# Side-chain swaps in an antibody Fv against a MafI family immunity protein

The target is a MafI family immunity protein from Microbulbifer, possibly just one domain of it. The site is mostly helical, with charged residues, a nonpolar patch and flanking loops.

Target sequence: MSTINMEYLIKEGRELLQNLEDLASSYHVKSDMHEKLSWETVGIGGMLSQLVSGSELTYSLISSNLEKEWGQELVDSHPDLFKRVYRFRDAYYRAKNT

Starting Fv: VH: DVQLKQSGPGLVQPSQSLSITCTVSGFSETIVYDHWVRQSPGKGLEWLGVILSYGSVVYNAAFISRLTISKDNSKSQVFFKMNSLQANDTGIYYCGRNDVDDGKDYWGQGTSVTVSS VL: DIQMTQTTSSLSASLGDRVTISCRASQDVKNNVNWYQQKPDGTVKLLIYYTSNLQSGVPSRFSGSGSGTDYSLTISNLEQEDIATYFCQQLVSKPFTFGGGTKLEIK

A model of the two together, with the target as the first chain:
């Protein structure tokens, strides 16, 4: 099993934060879509903060079903971004459990 | 050192709007989240919302209908506007900055707001 | 909403004492707990993040511990400057709720 490349994971996390906020800005600031994307950004930020600082990886997401958190409309509209977020969270949890 | 300085009026008439500007100085480029919190005699500390690095906002649902948080990164300023103030909105309003890279946060000095009846 | 409860609203202690301030969450917050100090002049600063991590510039006599629903802040060797109100906060789900605060006084 390959060792998780922490430098790559941190770089991906930073890009995801920017991409999620960019997408959120295309929706009205008080819309459901904007809130969902902004909330995802907060979650990724928490995970990234621990990765960058070298802190104990203790971040635990409330939901185990990312598709449900996003809702089908958002997933269908942005499947590639959804997949990147899913992979980042999965990689974080693999690093946490090592 | 990072410093957050708040400005805004201390006395507000009922049903009017409150505007507070939080100006950040002594700072490097990083991913930051800026929170707003208030302290009132009846409710203690309440989290009101957070604005993210590029302007996205997550609000406390109890305030979303009358609260707008925005920012101007070129001026290092975060803006708070709350409409329709009532007597129970009297309190101290704080801005705070969380640095995502290291988990550190910093607080403004607070803005004391009195809503006269 | 997750409730954060600090059952002790006021605490008196002597200089040099070790005090512990407790905070209980209404559900598991998975160590996502911060502790804040509010001085009498209203100044607020972060002391502890993620249960036990000391914020830069905070004296080492402050420490945090806990898990699940039960968390605590400990101040060893109490000093005059520690007169303040101490708040816990959960950061696992919005709204990010605070405890009611524990006011620390020096006898």
């Amino acid at each position: 099993m390959s060792t998780i490349n922490m430098e790559y994971l941190i770089k991906e996390g930073r890009e995801l934060l920017q991409n999620l906020e960019d997408l959120a800005s295309s929706y009205h600031v008080k819309s459901d879509m904007h809130e969902k994307l902004s909330w995802e950004t907060v979650g990724i930020g928490g995970m990234l903060s621990q990765l960058v600082s070298g802190s104990e990886l203790t971040y635990s997401l409330i939901s185990s079903n990312l598709e449900k958190e996003w809702g089908q409309e958002l997933v269908d509209s942005h499947p590639d971004l959804f997949k990147r977020v899913y992979r980042f969270r999965d990689a974080y949890y693999r690093a946490k459990n090592t | 050192d990072v410093q957050l300085k708040q400005s805004g009026p201390g006395l507000v008439q009922p049903s009017q709007s409150l505007s507070i500007t939080c100006t950040v100085s002594g700072f490097s480029e990083t991913i930051v989240y800026d929170h707003w919190v208030r302290q009132s005699p009846g409710k203690g500390l309440e989290w009101l919302g957070v604005i993210l690095s590029y302007g996205s906002v997550v609000y406390n649902a109890a305030f979303i209908s009358r609260l707008t948080i925005s920012k101007d990164n070129s001026k290092s300023q975060v803006f708070f506007k709350m409409n329709s103030l009532q007597a129970n909105d009297t309190g101290i309003y704080y801005c705070g900055r969380n640095d995502v890279d290291d988990g550190k946060d910093y607080w403004g000095q607070g803005t004391s707001v009195t809503v006269s009846s | 909403d997750i409730q954060m409860t600090q059952t002790t609203s006021s605490l008196s202690a002597s200089l040099g004492d070790r005090v512990t301030i407790s905070c209980r969450a209404s559900q598991d917050v998975k160590n996502n707990v911060n502790w804040y100090q509010q001085k009498p002049d209203g100044t607020v600063k972060l002391l502890i993040y993620y249960t036990s991590n000391l914020q830069s510039g905070v004296p080492s006599r402050f420490s945090g511990s806990g898990s699940g629903t039960d968390y605590s802040l400990t101040i060893s060797n109490l000093e005059q400057e520690d007169i303040a109100t101490y708040f816990c906060q959960q950061l696992v789900s919005k709204p990010f709720t605070f405890g009611g605060g524990t006011k620390l006084e020096i006898k």

All structures and binding verdicts here came from computation, with nothing measured experimentally. Numbering runs sequentially along each chain rather than following an antibody scheme.

In the starting model, heavy-chain CDR-H2 lay across target Glu21, Ser38 and Val42, CDR-H3 reached Arg14 and Ser49, and light-chain CDR-L3 met Trp39. Each round modified the best design so far.

## Round 1: heavy-chain L52A

Leu52, in CDR-H2, rested against target Glu21, Ser38, Thr41 and Val42. Predicted binding held about level with L52A, and the swap was not kept.

Alanine retained only Glu21, but heavy-chain Tyr33 and Ser56 picked up packing with Thr41 and Ser38. These neighbors may have compensated for the missing bulk.

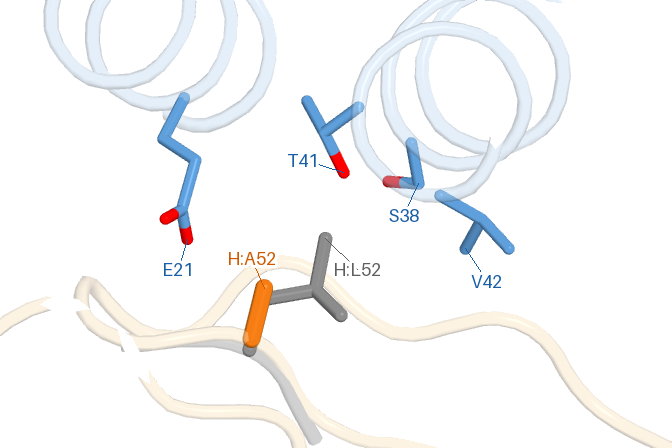
Heavy-chain L52A, with the old side chain gray, the new one orange, and target Glu21, Ser38, Thr41 and Val42 blue. Each close-up shows one of several predicted models, with close polar atoms joined by dashes; the discussion ignores those that don't recur across predictions.

## Round 2: heavy-chain V100H + light-chain Y50W

Val100, in CDR-H3, touched target Ser49 and hydrogen-bonded to it through its own backbone. Tyr50, in CDR-L2, grazed Gln50, Thr58 and Tyr59. The pair gave a far worse predicted binder and was dropped.

The complex could not be modelled reliably, leaving no contacts to interpret. Either larger ring might have crowded the interface.

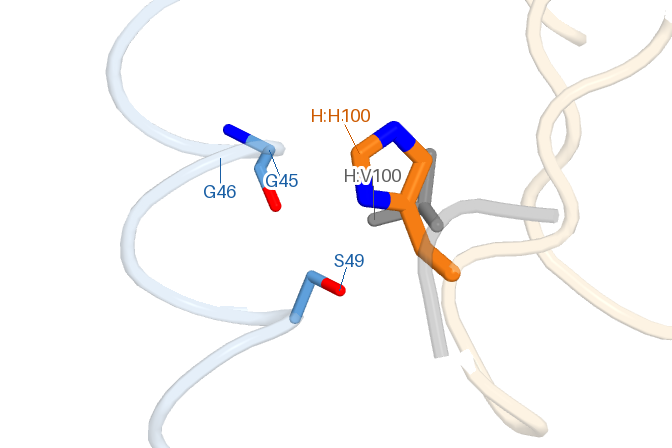
Heavy-chain V100H with target Gly45, Gly46 and Ser49.

## Round 3: heavy-chain G103Q + light-chain F96P

Gly103, in CDR-H3, only brushed target Ser49, while Phe96, in CDR-L3, leaned on Trp39. Against the starting design, the computed outcome was a gain, and both swaps were carried forward.

Gln103 packed against Ser49 and hydrogen-bonded to Ser53 and Ser55, while Pro96 preserved the Trp39 contact. An amide reaching the serines is a plausible explanation, though neither swap was tested alone.

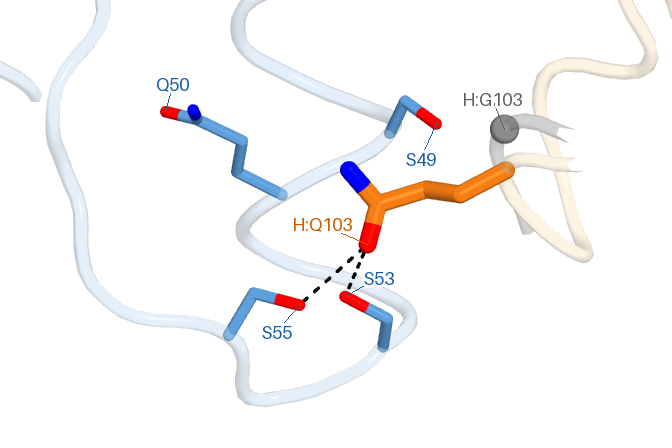
Heavy-chain G103Q with target Ser49, Gln50, Ser53 and Ser55.

## Round 4: heavy-chain D101T + light-chain N31L

Asp101 formed a salt bridge with target Arg14, and Asn31, in CDR-L1, skimmed Thr58. Between this variant and the best design so far, neither was clearly the better predicted binder, so nothing changed.

Thr101 gave up the salt bridge, Leu31 settled against Thr58, and heavy-chain Ser56 gained a hydrogen bond to Ser38. Either these changes cancelled or the bridge contributed little.

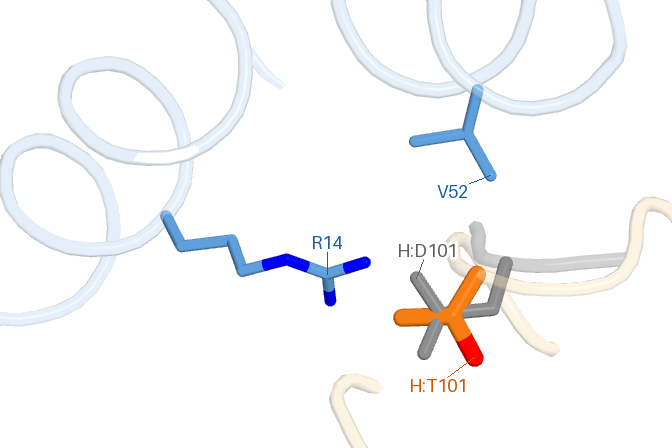
Heavy-chain D101T with target Arg14 and Val52.

## Round 5: heavy-chain Y33L + light-chain N32S

Tyr33, in CDR-H1, hydrogen-bonded to the backbone of target Thr41 and covered Val42 and Gly45. Asn32 lightly touched Tyr59, Ser60 and Leu61. Modelled binding worsened sharply, and the pair was discarded.

Neither new residue made a consistent contact, and CDR-H2 lost some grip on Glu21 and Val29. Leucine lacks tyrosine's reach and hydroxyl, which makes it the likelier cause, although N32S may have contributed.

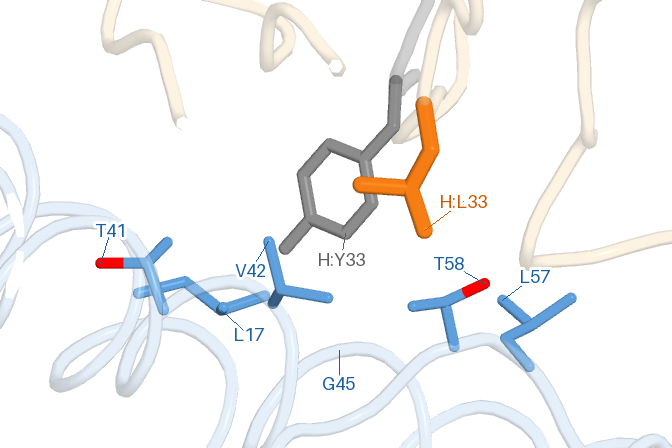
Heavy-chain Y33L with target residues including Thr41, Val42 and Gly45.

## Round 6: heavy-chain L52I + S56A

Leu52 spanned target Glu21, Ser38, Thr41 and Val42, while Ser56 bonded to Glu21 through both backbone and hydroxyl. The result was a much worse predicted binder, which was set aside.

Ile52 lost Thr41 and Val42, Ala56 lost the hydroxyl bond, and heavy-chain Ser53 lost its backbone bond to Glu21. Since alanine was tolerated at 52, reduced packing alone seems insufficient. The missing hydroxyl or isoleucine's branching near the backbone may have unsettled the loop.

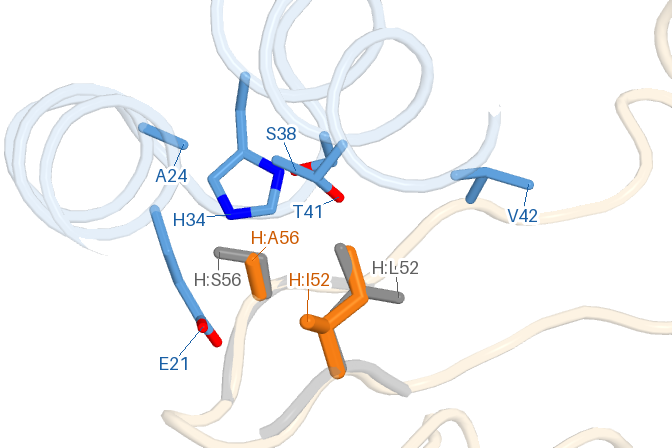
Heavy-chain L52I + S56A with target residues including Glu21, Ser38, Thr41 and Val42.

## Round 7: light-chain L91F

Leu91, in CDR-L3, had no lasting contact with the target. Relative to the best design so far, L91F was a predicted gain and was kept.

Phe91 reached target Val42. This swap came alone, so it earns the credit, probably because the larger ring covered nonpolar surface that leucine missed.

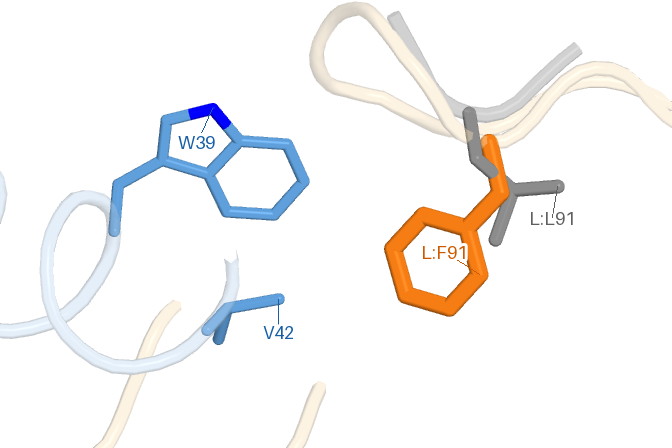
Light-chain L91F with target Trp39 and Val42.

## Round 8: heavy-chain I31S + Y54V

Ile31 sat against target Leu17. Tyr54 lay along Gln18 and Glu21, with a backbone hydrogen bond to the latter. Of the two designs, the better predicted binder was the best design so far, which stayed.

Ser31 hardly reached Leu17, Val54 lost Gln18, and heavy-chain Tyr33 lost its bond to Thr41. Shortening both side chains likely left this helix less well covered.

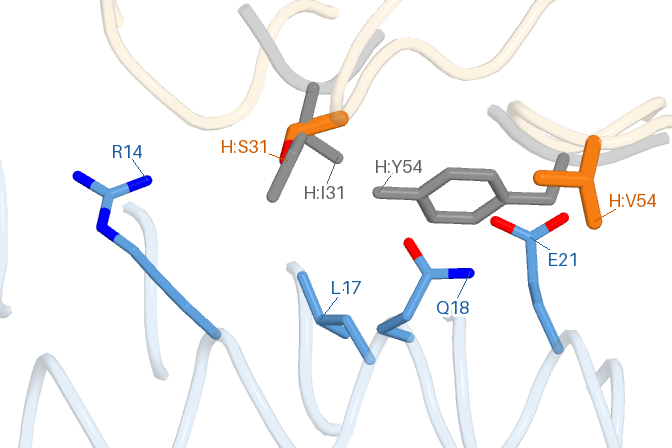
Heavy-chain I31S + Y54V with target Arg14, Leu17, Gln18 and Glu21.

## Round 9: heavy-chain Y54L + light-chain N32R

Tyr54 contacted target Gln18 and Glu21, and Asn32 by now hydrogen-bonded to the Ser60 backbone. Computed binding worsened, and neither swap was retained.

Leu54 preserved tyrosine's contacts, whereas Arg32 traded the Ser60 bond for packing against Tyr59. Light-chain Lys30 also lost Ser60, and heavy-chain Gln103 exchanged its Ser55 bond for one to the Ser49 backbone. That tentatively points to arginine disturbing the fit along this loop.

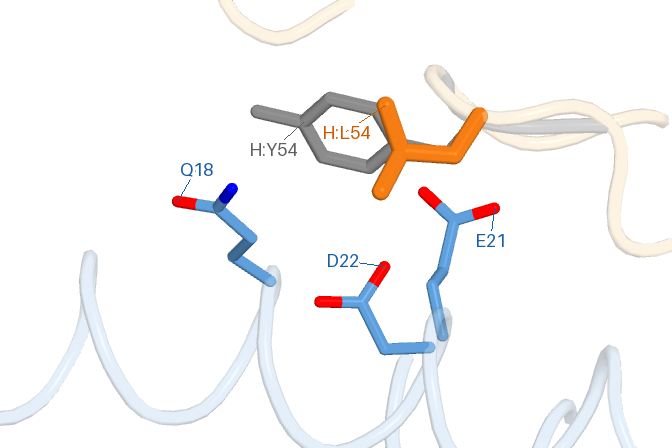
Heavy-chain Y54L with target Gln18, Glu21 and Asp22.

## Round 10: heavy-chain L52N + light-chain K30M

Leu52 still touched target Glu21, Ser38, Thr41 and Val42, and Lys30 lay against Ser60. This pair made a far worse predicted binder and was rejected.

Asn52 hydrogen-bonded to Glu21, but heavy-chain residues 53 to 55 lost their backbone bonds to it. Met30 made a backbone bond to Ser60. The new amide may have competed with its own loop for the glutamate, something alanine could not do.

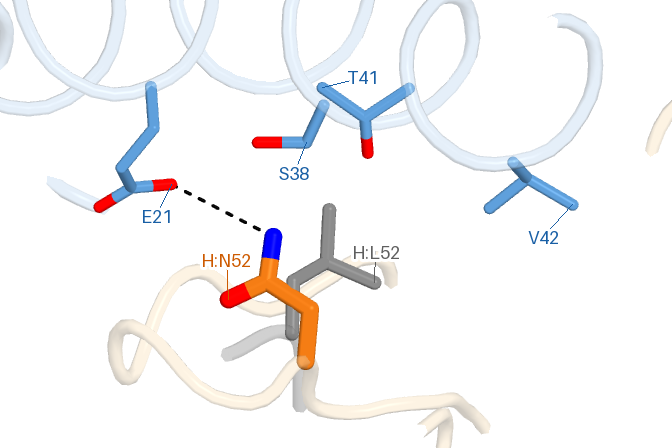
Heavy-chain L52N with target Glu21, Ser38, Thr41 and Val42.

## Round 11: light-chain V92A

Val92 touched target Ile62. Compared with the best design so far, V92A was a wash in predicted binding, so valine stayed.

Alanine still reached Ile62, and light-chain Lys30 joined it there. A small side chain appeared sufficient.

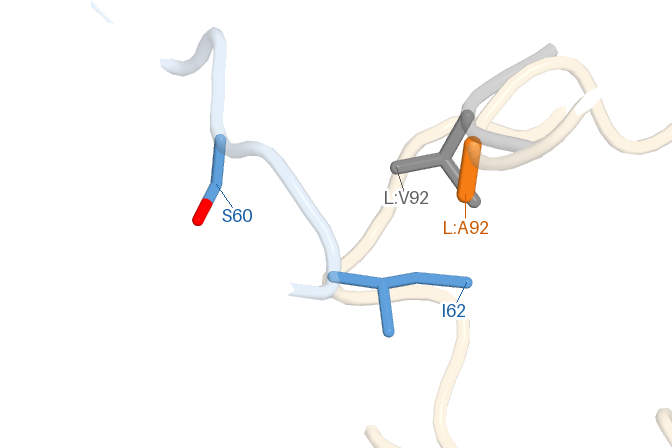
Light-chain V92A with target Ser60 and Ile62.

## Round 12: heavy-chain Y54R + V100I

Tyr54 met target Gln18 and Glu21, while Val100 rested on Leu48 and Ser49. The better predicted binder of the two was the variant, which became the best design so far.

Both residues preserved the earlier contacts. Arg54 added a salt bridge to Asp22, and Ile100 extended to Gly45. Positive charge suits this acidic stretch, and glycine leaves room for modest extra bulk, so either swap could have helped.

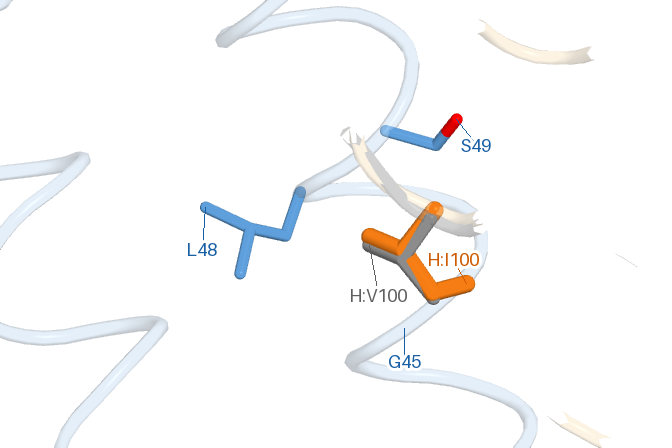
Heavy-chain V100I with target Gly45, Leu48 and Ser49.

## Round 13: heavy-chain G55T + light-chain P96D

Gly55 made a backbone hydrogen bond to target Glu21, and Pro96 touched Trp39. Predicted binding fell steeply, and the pair was abandoned.

Thr55 held Glu21 and added a backbone bond to His34, but Asp96 made no stable contact. Heavy-chain Tyr33 shifted its bonding from Thr41 to Val42 and Gly46, and Leu52 lost Glu21 and Ser38. A carboxylate probably suited the tryptophan poorly, though threonine may also have strained CDR-H2.

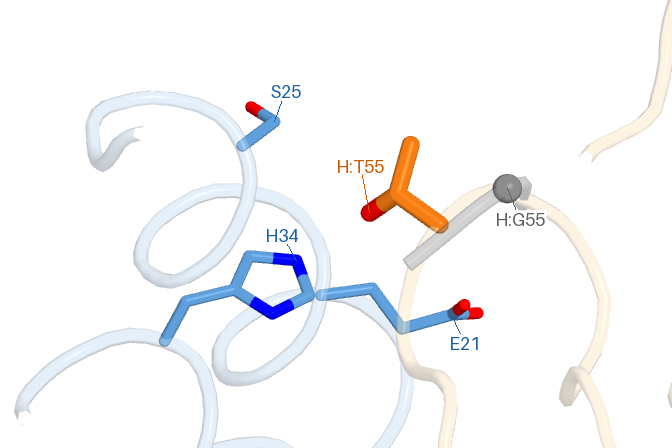
Heavy-chain G55T with target Glu21, Ser25 and His34.

## Round 14: heavy-chain S53N + Y59F

Ser53 bonded to target Glu21 through its backbone, and Tyr59 lay against target Lys30. The pair yielded a better predicted binder and was adopted.

Asn53 and Phe59 made the same contacts as before, and heavy-chain Ile100 slipped off Leu48. The contacts do not explain this gain.

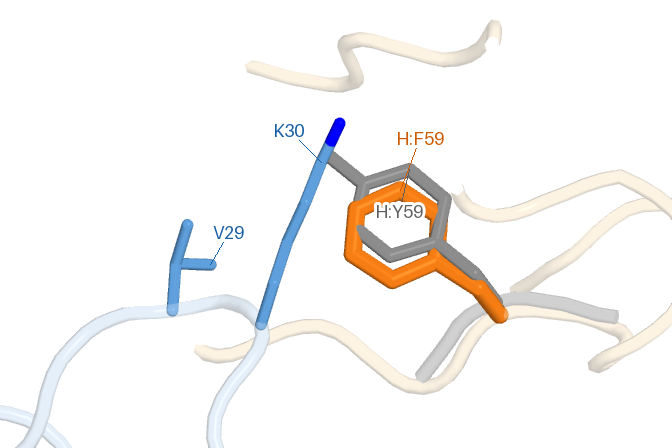
Heavy-chain Y59F with target Val29 and Lys30.

## Round 15: heavy-chain G55R + light-chain N32Y

Gly55 had its backbone bond to target Glu21, and Asn32 bonded to the Ser60 backbone. Against the best design so far, the computed outcome was about even, and the swaps were not kept.

Both bonds survived, and Tyr32 added packing with Tyr59 and Ile62. Light-chain Tyr50 gained bonds to Thr58 and Ser60 but lost Gln50. The added contacts brought no clear predicted benefit.

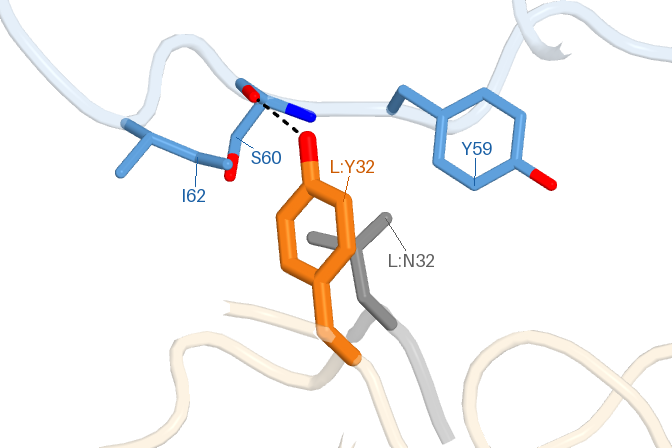
Light-chain N32Y with target Tyr59, Ser60 and Ile62.

## The final design

The overall best came from round 14, carrying heavy-chain S53N + Y54R + Y59F + V100I + G103Q and light-chain L91F + F96P. It was predicted to bind far better than the start, with a confidently modelled interface.

Final Fv: VH: DVQLKQSGPGLVQPSQSLSITCTVSGFSETIVYDHWVRQSPGKGLEWLGVILNRGSVVFNAAFISRLTISKDNSKSQVFFKMNSLQANDTGIYYCGRNDIDDQKDYWGQGTSVTVSS VL: DIQMTQTTSSLSASLGDRVTISCRASQDVKNNVNWYQQKPDGTVKLLIYYTSNLQSGVPSRFSGSGSGTDYSLTISNLEQEDIATYFCQQFVSKPPTFGGGTKLEIK

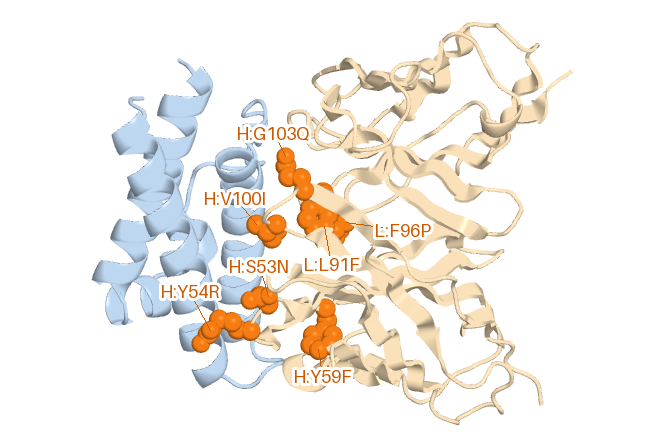
The final complex, with the target pale blue, the binder pale orange, and side chains that differ from the start as orange spheres.

## What this target wants

The predictions favored keeping heavy-chain residues 53 to 56 bonded to target Glu21, with leucine or alanine at 52, serine at 56, and arginine at 54 reaching Asp22. Elsewhere on the heavy chain, they favored Ile31 against Leu17, Tyr33 at Thr41, Phe59 against target Lys30, an aliphatic residue at 100 by Gly45 and Ser49, and glutamine at 103 for Ser53 and Ser55.

On the light chain, they favored phenylalanine at 91 over Val42, the only gain traced to a single swap. They also favored a nonpolar residue at 96 against Trp39, and asparagine or tyrosine at 32 bonding to Ser60.

The warnings all came from paired swaps, so they remain tentative. The predictions went against asparagine or isoleucine at heavy-chain 52, shrinking heavy-chain 31, 33, 54 or 56, new or larger rings at heavy-chain 100 and light-chain 50, arginine at light-chain 32, and an acid beside target Trp39.